Q: A tyrosine sits next to an arginine on a helix of the target, a sulfite reductase from Alphaproteobacteria, or possibly one domain of it. What suits a 90-residue minibinder to this site?

The target sequence is: MSLQVVTANRLDDGLVVFLTSDGSWSENINDARTAEGKEAADALLAEASAPELDIVIVGPYLIDVEQQGSDLMPTKYREVLRTKGPSVREDLGYQAV

The starting binder is: SNFMTVREFLNAAKNSDDPAKFYRALIEMLDEAAKSNDALIVEKRLIDLEEMLAVLEKFVRKKGQKVPDYLKREVDEGFKRVREKLAALQ

Folding the sequences together gives this model.
Amino acid sequence: MSLQVVTANRLDDGLVVFLTSDGSWSENINDARTAEGKEAADALLAEASAPELDIVIVGPYLIDVEQQGSDLMPTKYREVLRTKGPSVREDLGYQAV
Amino acid sequence: SNFMTVREFLNAAKNSDDPAKFYRALIEMLDEAAKSNDALIVEKRLIDLEEMLAVLEKFVRKKGQKVPDYLKREVDEGFKRVREKLAALQ
């Protein structure tokens, strides 16, 4: 059984965000609501794809995570990089070059 | 560097009636990203630029703005070059 969360980009500022248990969006992956198994994950993504969220977020999708104590860690390196956000990556972004 | 932060780019795009200039800015950023020989840097820039385009496209769509097709094609070509550069470095 895989453990998954929903991630997207916030429309207002482009930051990477994660869907929480109360339906809000947090920049902290550790606040993310987890779904175990395909059916729960599909339902979670469907919630994130609701039409009213069109003005809140961009491009919601599922990512695989592992629970490490109280922390969640994405299983793919690309997603680990995304948890740092664009503002956190300024030293490795366009301005840092 | 002439490039803006991701946040500065998106804030300016949100408040602009000229989406073509932001597409042109993306093309310049993609060209600059392809010059690096550090795979980690290229990958981080690719991620940022993909996210910037996704948000920009949503701003354009929601505002009913038009973007010339040639600029969309140039952006696509720029992403292809960066992805090819990243693949060559890995």

A: Each round compares one swap with the reference, the best design so far. Structures and binding changes alike come from computation, and no measurement confirms them.

Q: What does p.Arg45Ala do in the binder's third helix?

A: Predicted affinity holds steady, so the reference stays. Alanine keeps arginine's contact with target Tyr94, suggesting that the long, charged side chain is dispensable.

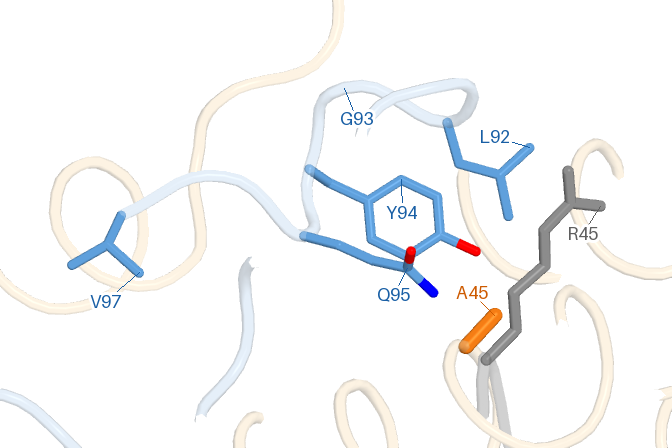
The p.Arg45Ala swap, old side chain gray and new one orange, with target Leu92, Gly93, Tyr94, Gln95 and Val97 in blue. Throughout, dashed lines are the polar contacts of just the one model drawn; the discussion ignores those that don't recur across predictions.

Q: And p.Lys58Asn, further along that helix?

A: It ranks about the same and is set aside. Asparagine still touches target Leu11 and Val58, but loses the salt bridge to Asp54 and hydrogen bonds to the Asp54 and Ile57 backbone. The binder shifts, and its Lys62 gains contacts with Asp54, perhaps compensating.

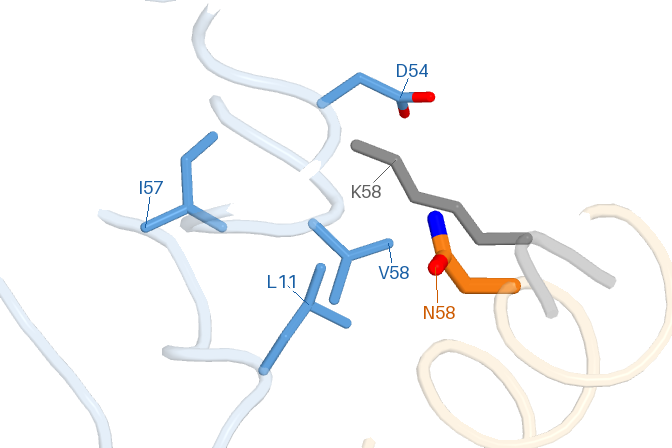
Binder p.Lys58Asn with target Leu11, Asp54, Ile57 and Val58.

Q: How does p.Glu50Tyr fare, mid-helix?

A: Predicted affinity falls. Glutamate forms a salt bridge with target Arg78, which neutral tyrosine cannot replace. That is a plausible cause, though the variant cannot be placed reliably on the target.

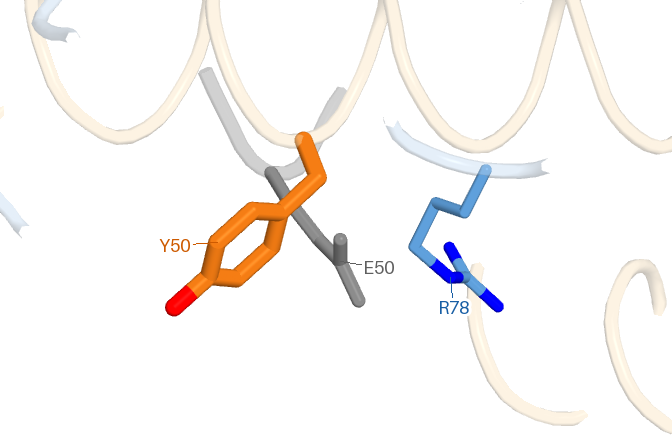
Binder p.Glu50Tyr beside target Arg78.

Q: What about p.Phe3Met, in the binder's opening loop?

A: The ranking hardly moves, and phenylalanine stays. Both hydrophobic side chains rest against target Tyr94, so the ring seems optional.

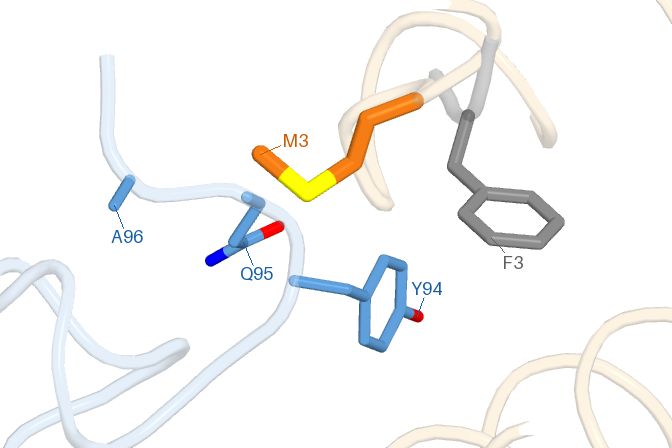
Binder p.Phe3Met with target Tyr94, Gln95 and Ala96.

Q: Back on the third helix, what follows from p.Glu43Leu?

A: Predicted affinity rises, making this the reference. Glutamate touches target Leu81, whereas leucine reaches both Leu81 and Tyr77. A nonpolar side chain probably suits that hydrophobic patch better than a charge that prefers water.

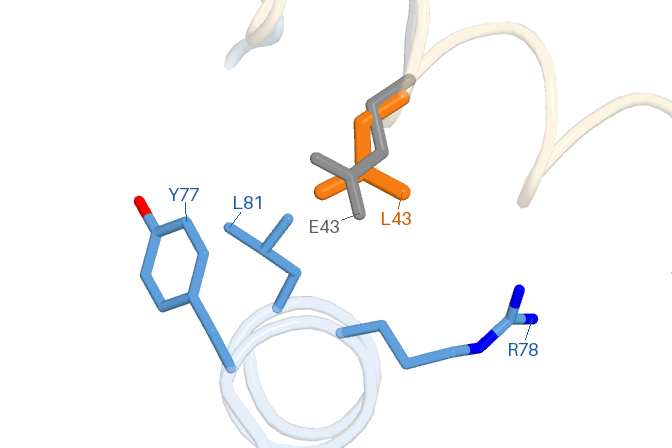
Binder p.Glu43Leu with target Tyr77, Arg78 and Leu81.

Q: With Leu43 carried forward, what does p.Ala54Trp do on the same binder helix?

A: It ranks worse. Alanine only grazes target Val58, while tryptophan lies against target Tyr61. The added contact does not explain the decline, although so large a ring may be awkward to accommodate.

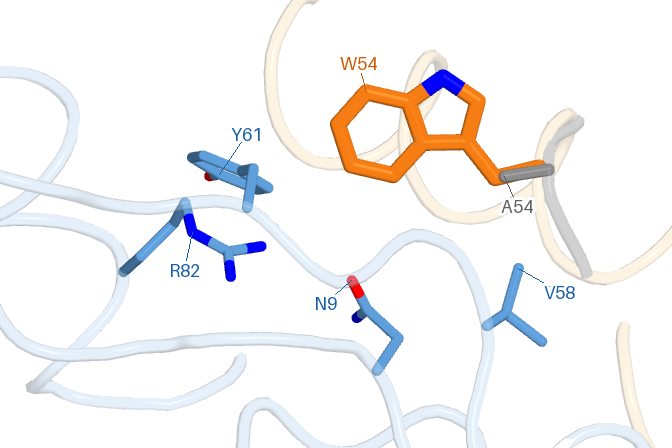
Binder p.Ala54Trp with target Asn9, Val58, Tyr61 and Arg82.

Q: And p.Lys44Asn, next to the new leucine?

A: The round is roughly a tie, leaving the reference in place. Lysine leans on target Leu81 and the shorter asparagine scarcely reaches it, so that contact appears to matter little.

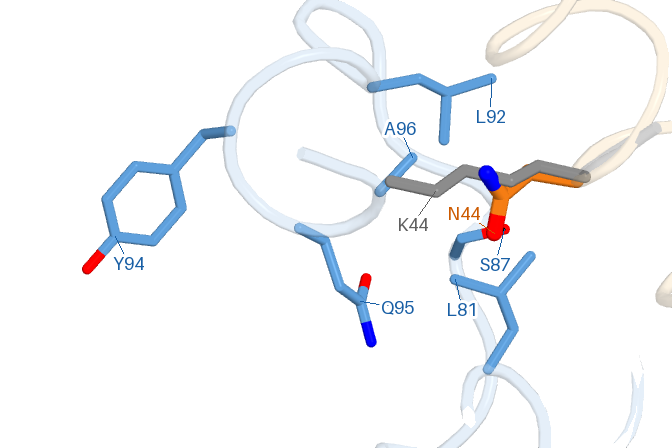
Binder p.Lys44Asn with target Leu81, Ser87, Leu92, Tyr94, Gln95 and Ala96.

Q: What happens a turn earlier, with p.Leu40Arg?

A: Predicted affinity is essentially unchanged, and leucine stays. Its contact with target Tyr77 seems expendable, since arginine finds no lasting partner at no evident cost.

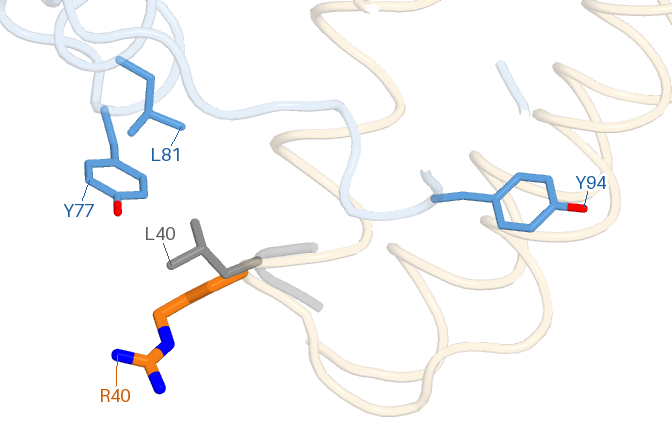
Binder p.Leu40Arg with target Tyr77, Leu81 and Tyr94.

Q: How about p.Ile47Met, also in the third helix?

A: Predicted affinity falls sharply. Isoleucine nestles among target Arg78, Leu81 and Arg82, while the methionine variant has no dependable modelled placement. Both are hydrophobic, so the compact, branched shape may be what counts.

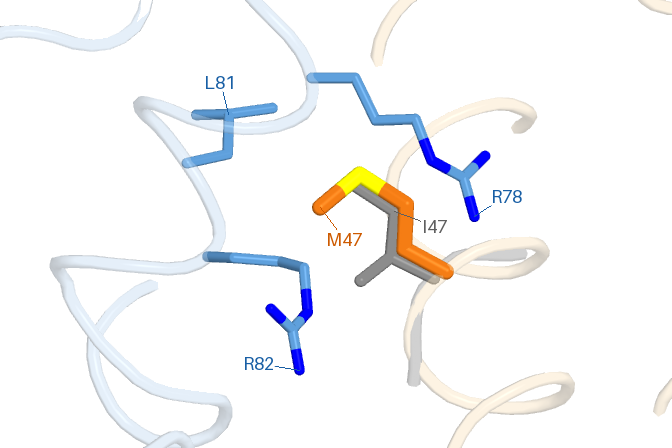
Binder p.Ile47Met with target Arg78, Leu81 and Arg82.

Q: What does p.Leu43Lys do?

A: It ranks far worse. Leucine covers target Tyr77 and Leu81; with lysine, the binder's position becomes uncertain. Both charges tried here trail leucine, supporting the inference that this patch prefers a nonpolar partner.

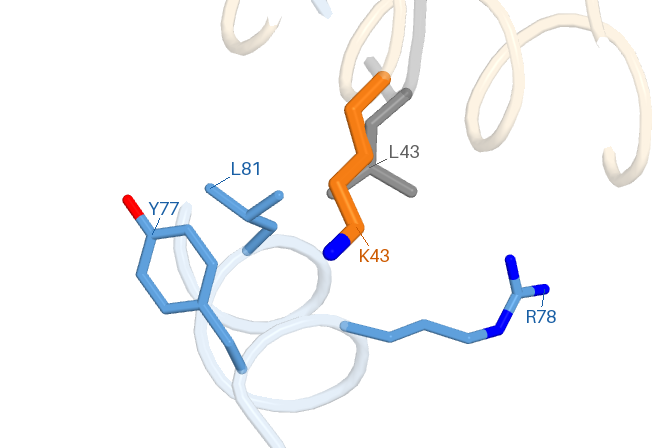
Binder p.Leu43Lys with target Tyr77, Arg78 and Leu81.

Q: And p.Lys62His, near the end of that helix?

A: Predicted affinity rises greatly, and this becomes the reference. Lysine touches target Leu11 and forms a salt bridge with Asp54. Histidine instead hydrogen-bonds to Asp54 and sits against both it and target Ile55. The ring may fit more snugly while preserving a polar link.

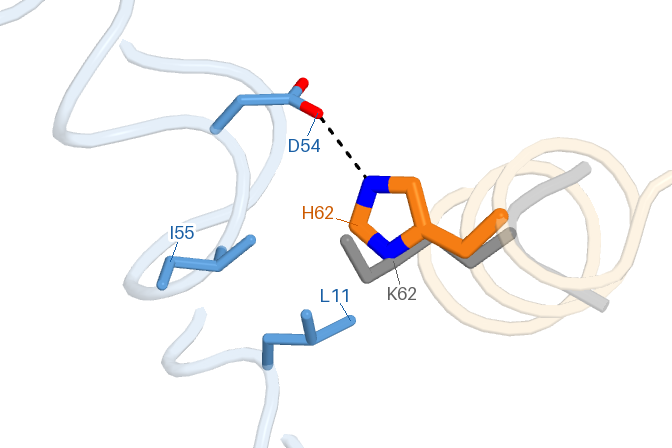
Binder p.Lys62His with target Leu11, Asp54 and Ile55.

Q: With Leu43 and His62 in the binder, what comes of p.Met29Gln in its second helix?

A: It ranks level and is not kept. Methionine touches target Tyr94, while glutamine makes no consistent contact, suggesting that this interaction adds little.

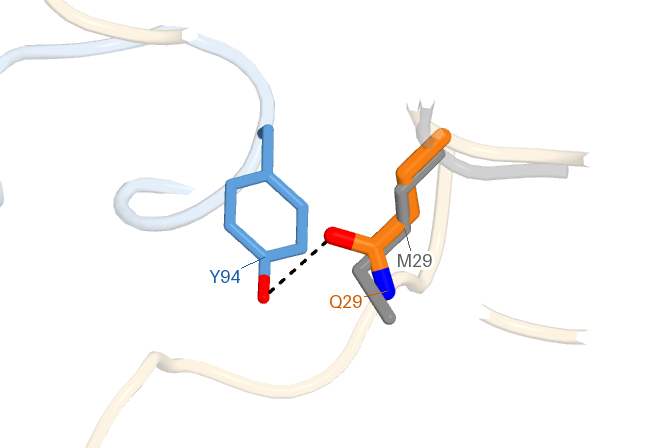
Binder p.Met29Gln beside target Tyr94.

Q: How does p.Leu40Trp compare?

A: There is little change in predicted affinity, so leucine remains. Tryptophan keeps the contact with target Tyr77, hydrogen-bonds to it and reaches Leu81. Binder Lys44 loses touch with Leu81, possibly offsetting those additions.

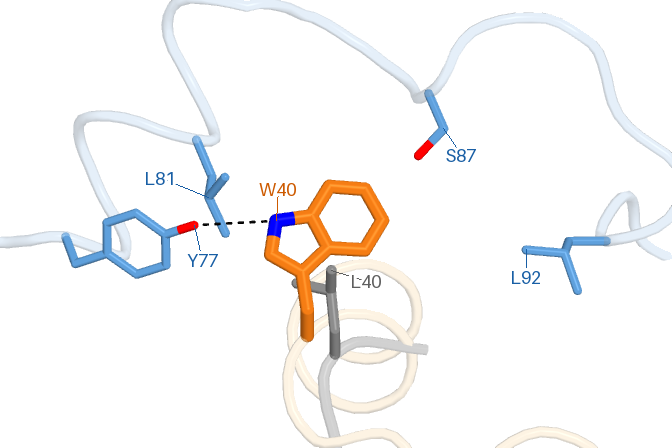
Binder p.Leu40Trp with target Tyr77, Leu81, Ser87 and Leu92.

Q: What about p.Arg61Asn, beside the binder's histidine?

A: The design ranks worse. Arginine's salt bridge to target Asp54 disappears, and asparagine has no stable partner. Binder Lys14 and Lys58 also lose hydrogen bonds to the target backbone, so the cost may extend beyond one charge pair.

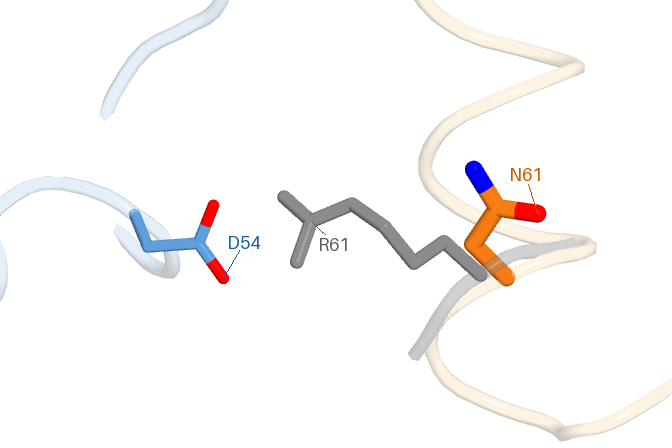
Binder p.Arg61Asn beside target Asp54.

Q: In the middle of the third helix, what does p.Glu51Met do?

A: Predicted affinity stays about even, and the reference stands. Glutamate hydrogen-bonds to target Asn9 and forms salt bridges with Arg82 and Arg89. Methionine gives these up but fits against target Asn9 and Gly14, which may make up the difference.

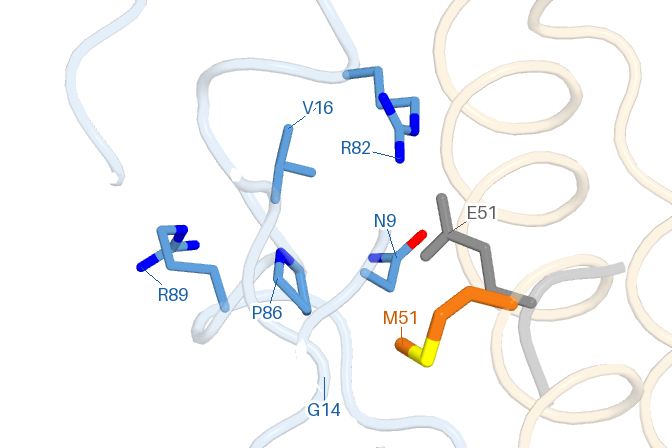
Binder p.Glu51Met with target Asn9, Gly14, Val16, Arg82, Pro86 and Arg89.

Q: And p.Glu51Gln at the same position?

A: Here predicted affinity falls. Glutamine touches and hydrogen-bonds to target Asn9 and Arg82, but forms no salt bridges. Perhaps it sacrifices the charge without offering methionine's nonpolar packing in return.

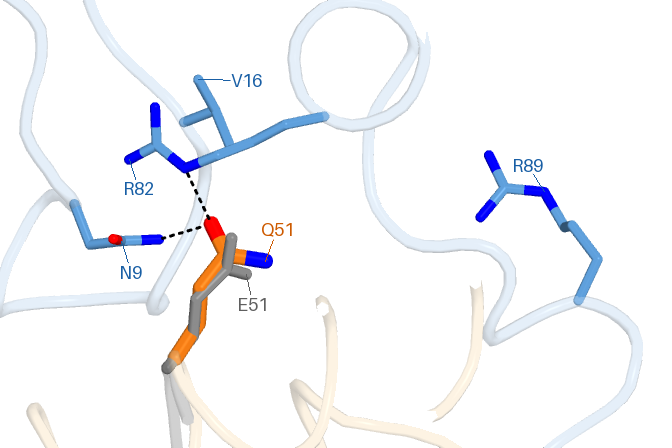
Binder p.Glu51Gln with target Asn9, Val16, Arg82 and Arg89.

Q: What happens with p.Leu10Val, in the binder's first helix?

A: It ranks better and becomes the reference. Leucine only brushes target Asp13 and Gly14, whereas valine settles against them. The binder shifts: its Val6 meets target Gly14 and its Arg7 meets Leu15, while its Met29 and Lys44 lose contacts. The shorter side chain may let the helix approach more closely.

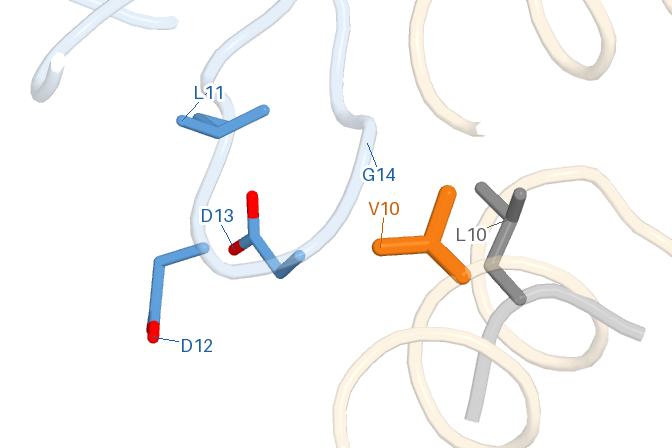
Binder p.Leu10Val with target Leu11, Asp12, Asp13 and Gly14.

Q: Which design is best overall?

A: The one combining p.Glu43Leu, p.Lys62His and p.Leu10Val. It ranks far better than the start, and its interface is predicted with confidence.

Its sequence is: SNFMTVREFVNAAKNSDDPAKFYRALIEMLDEAAKSNDALIVLKRLIDLEEMLAVLEKFVRHKGQKVPDYLKREVDEGFKRVREKLAALQ

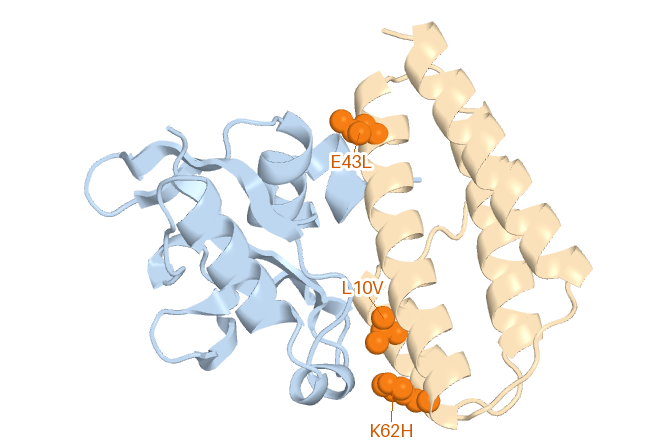
The whole final complex, target pale blue and binder pale orange, with side chains that differ from the start as orange spheres.

Q: So what does this target want from a binder?

A: The predictions favor a third helix with a nonpolar center: binder Leu43 against target Tyr77 and Leu81, and branched Ile47 among target Arg78, Leu81 and Arg82. Alongside, binder Glu50 and Glu51 pair with those arginines, though methionine also serves at 51. Around target Asp54, they favor binder Arg61 for a salt bridge and His62 for a hydrogen bond with close packing. In the first helix, compact Val10 suits target Asp13 and Gly14.

Binder positions 3, 29, 40, 44, 45 and 58 tolerate the swaps tried, and extra contacts alone do not assure a better ranking. The predictions argue against a charge at binder position 43, methionine at 47, tyrosine at 50, glutamine at 51, tryptophan at 54 and asparagine at 61.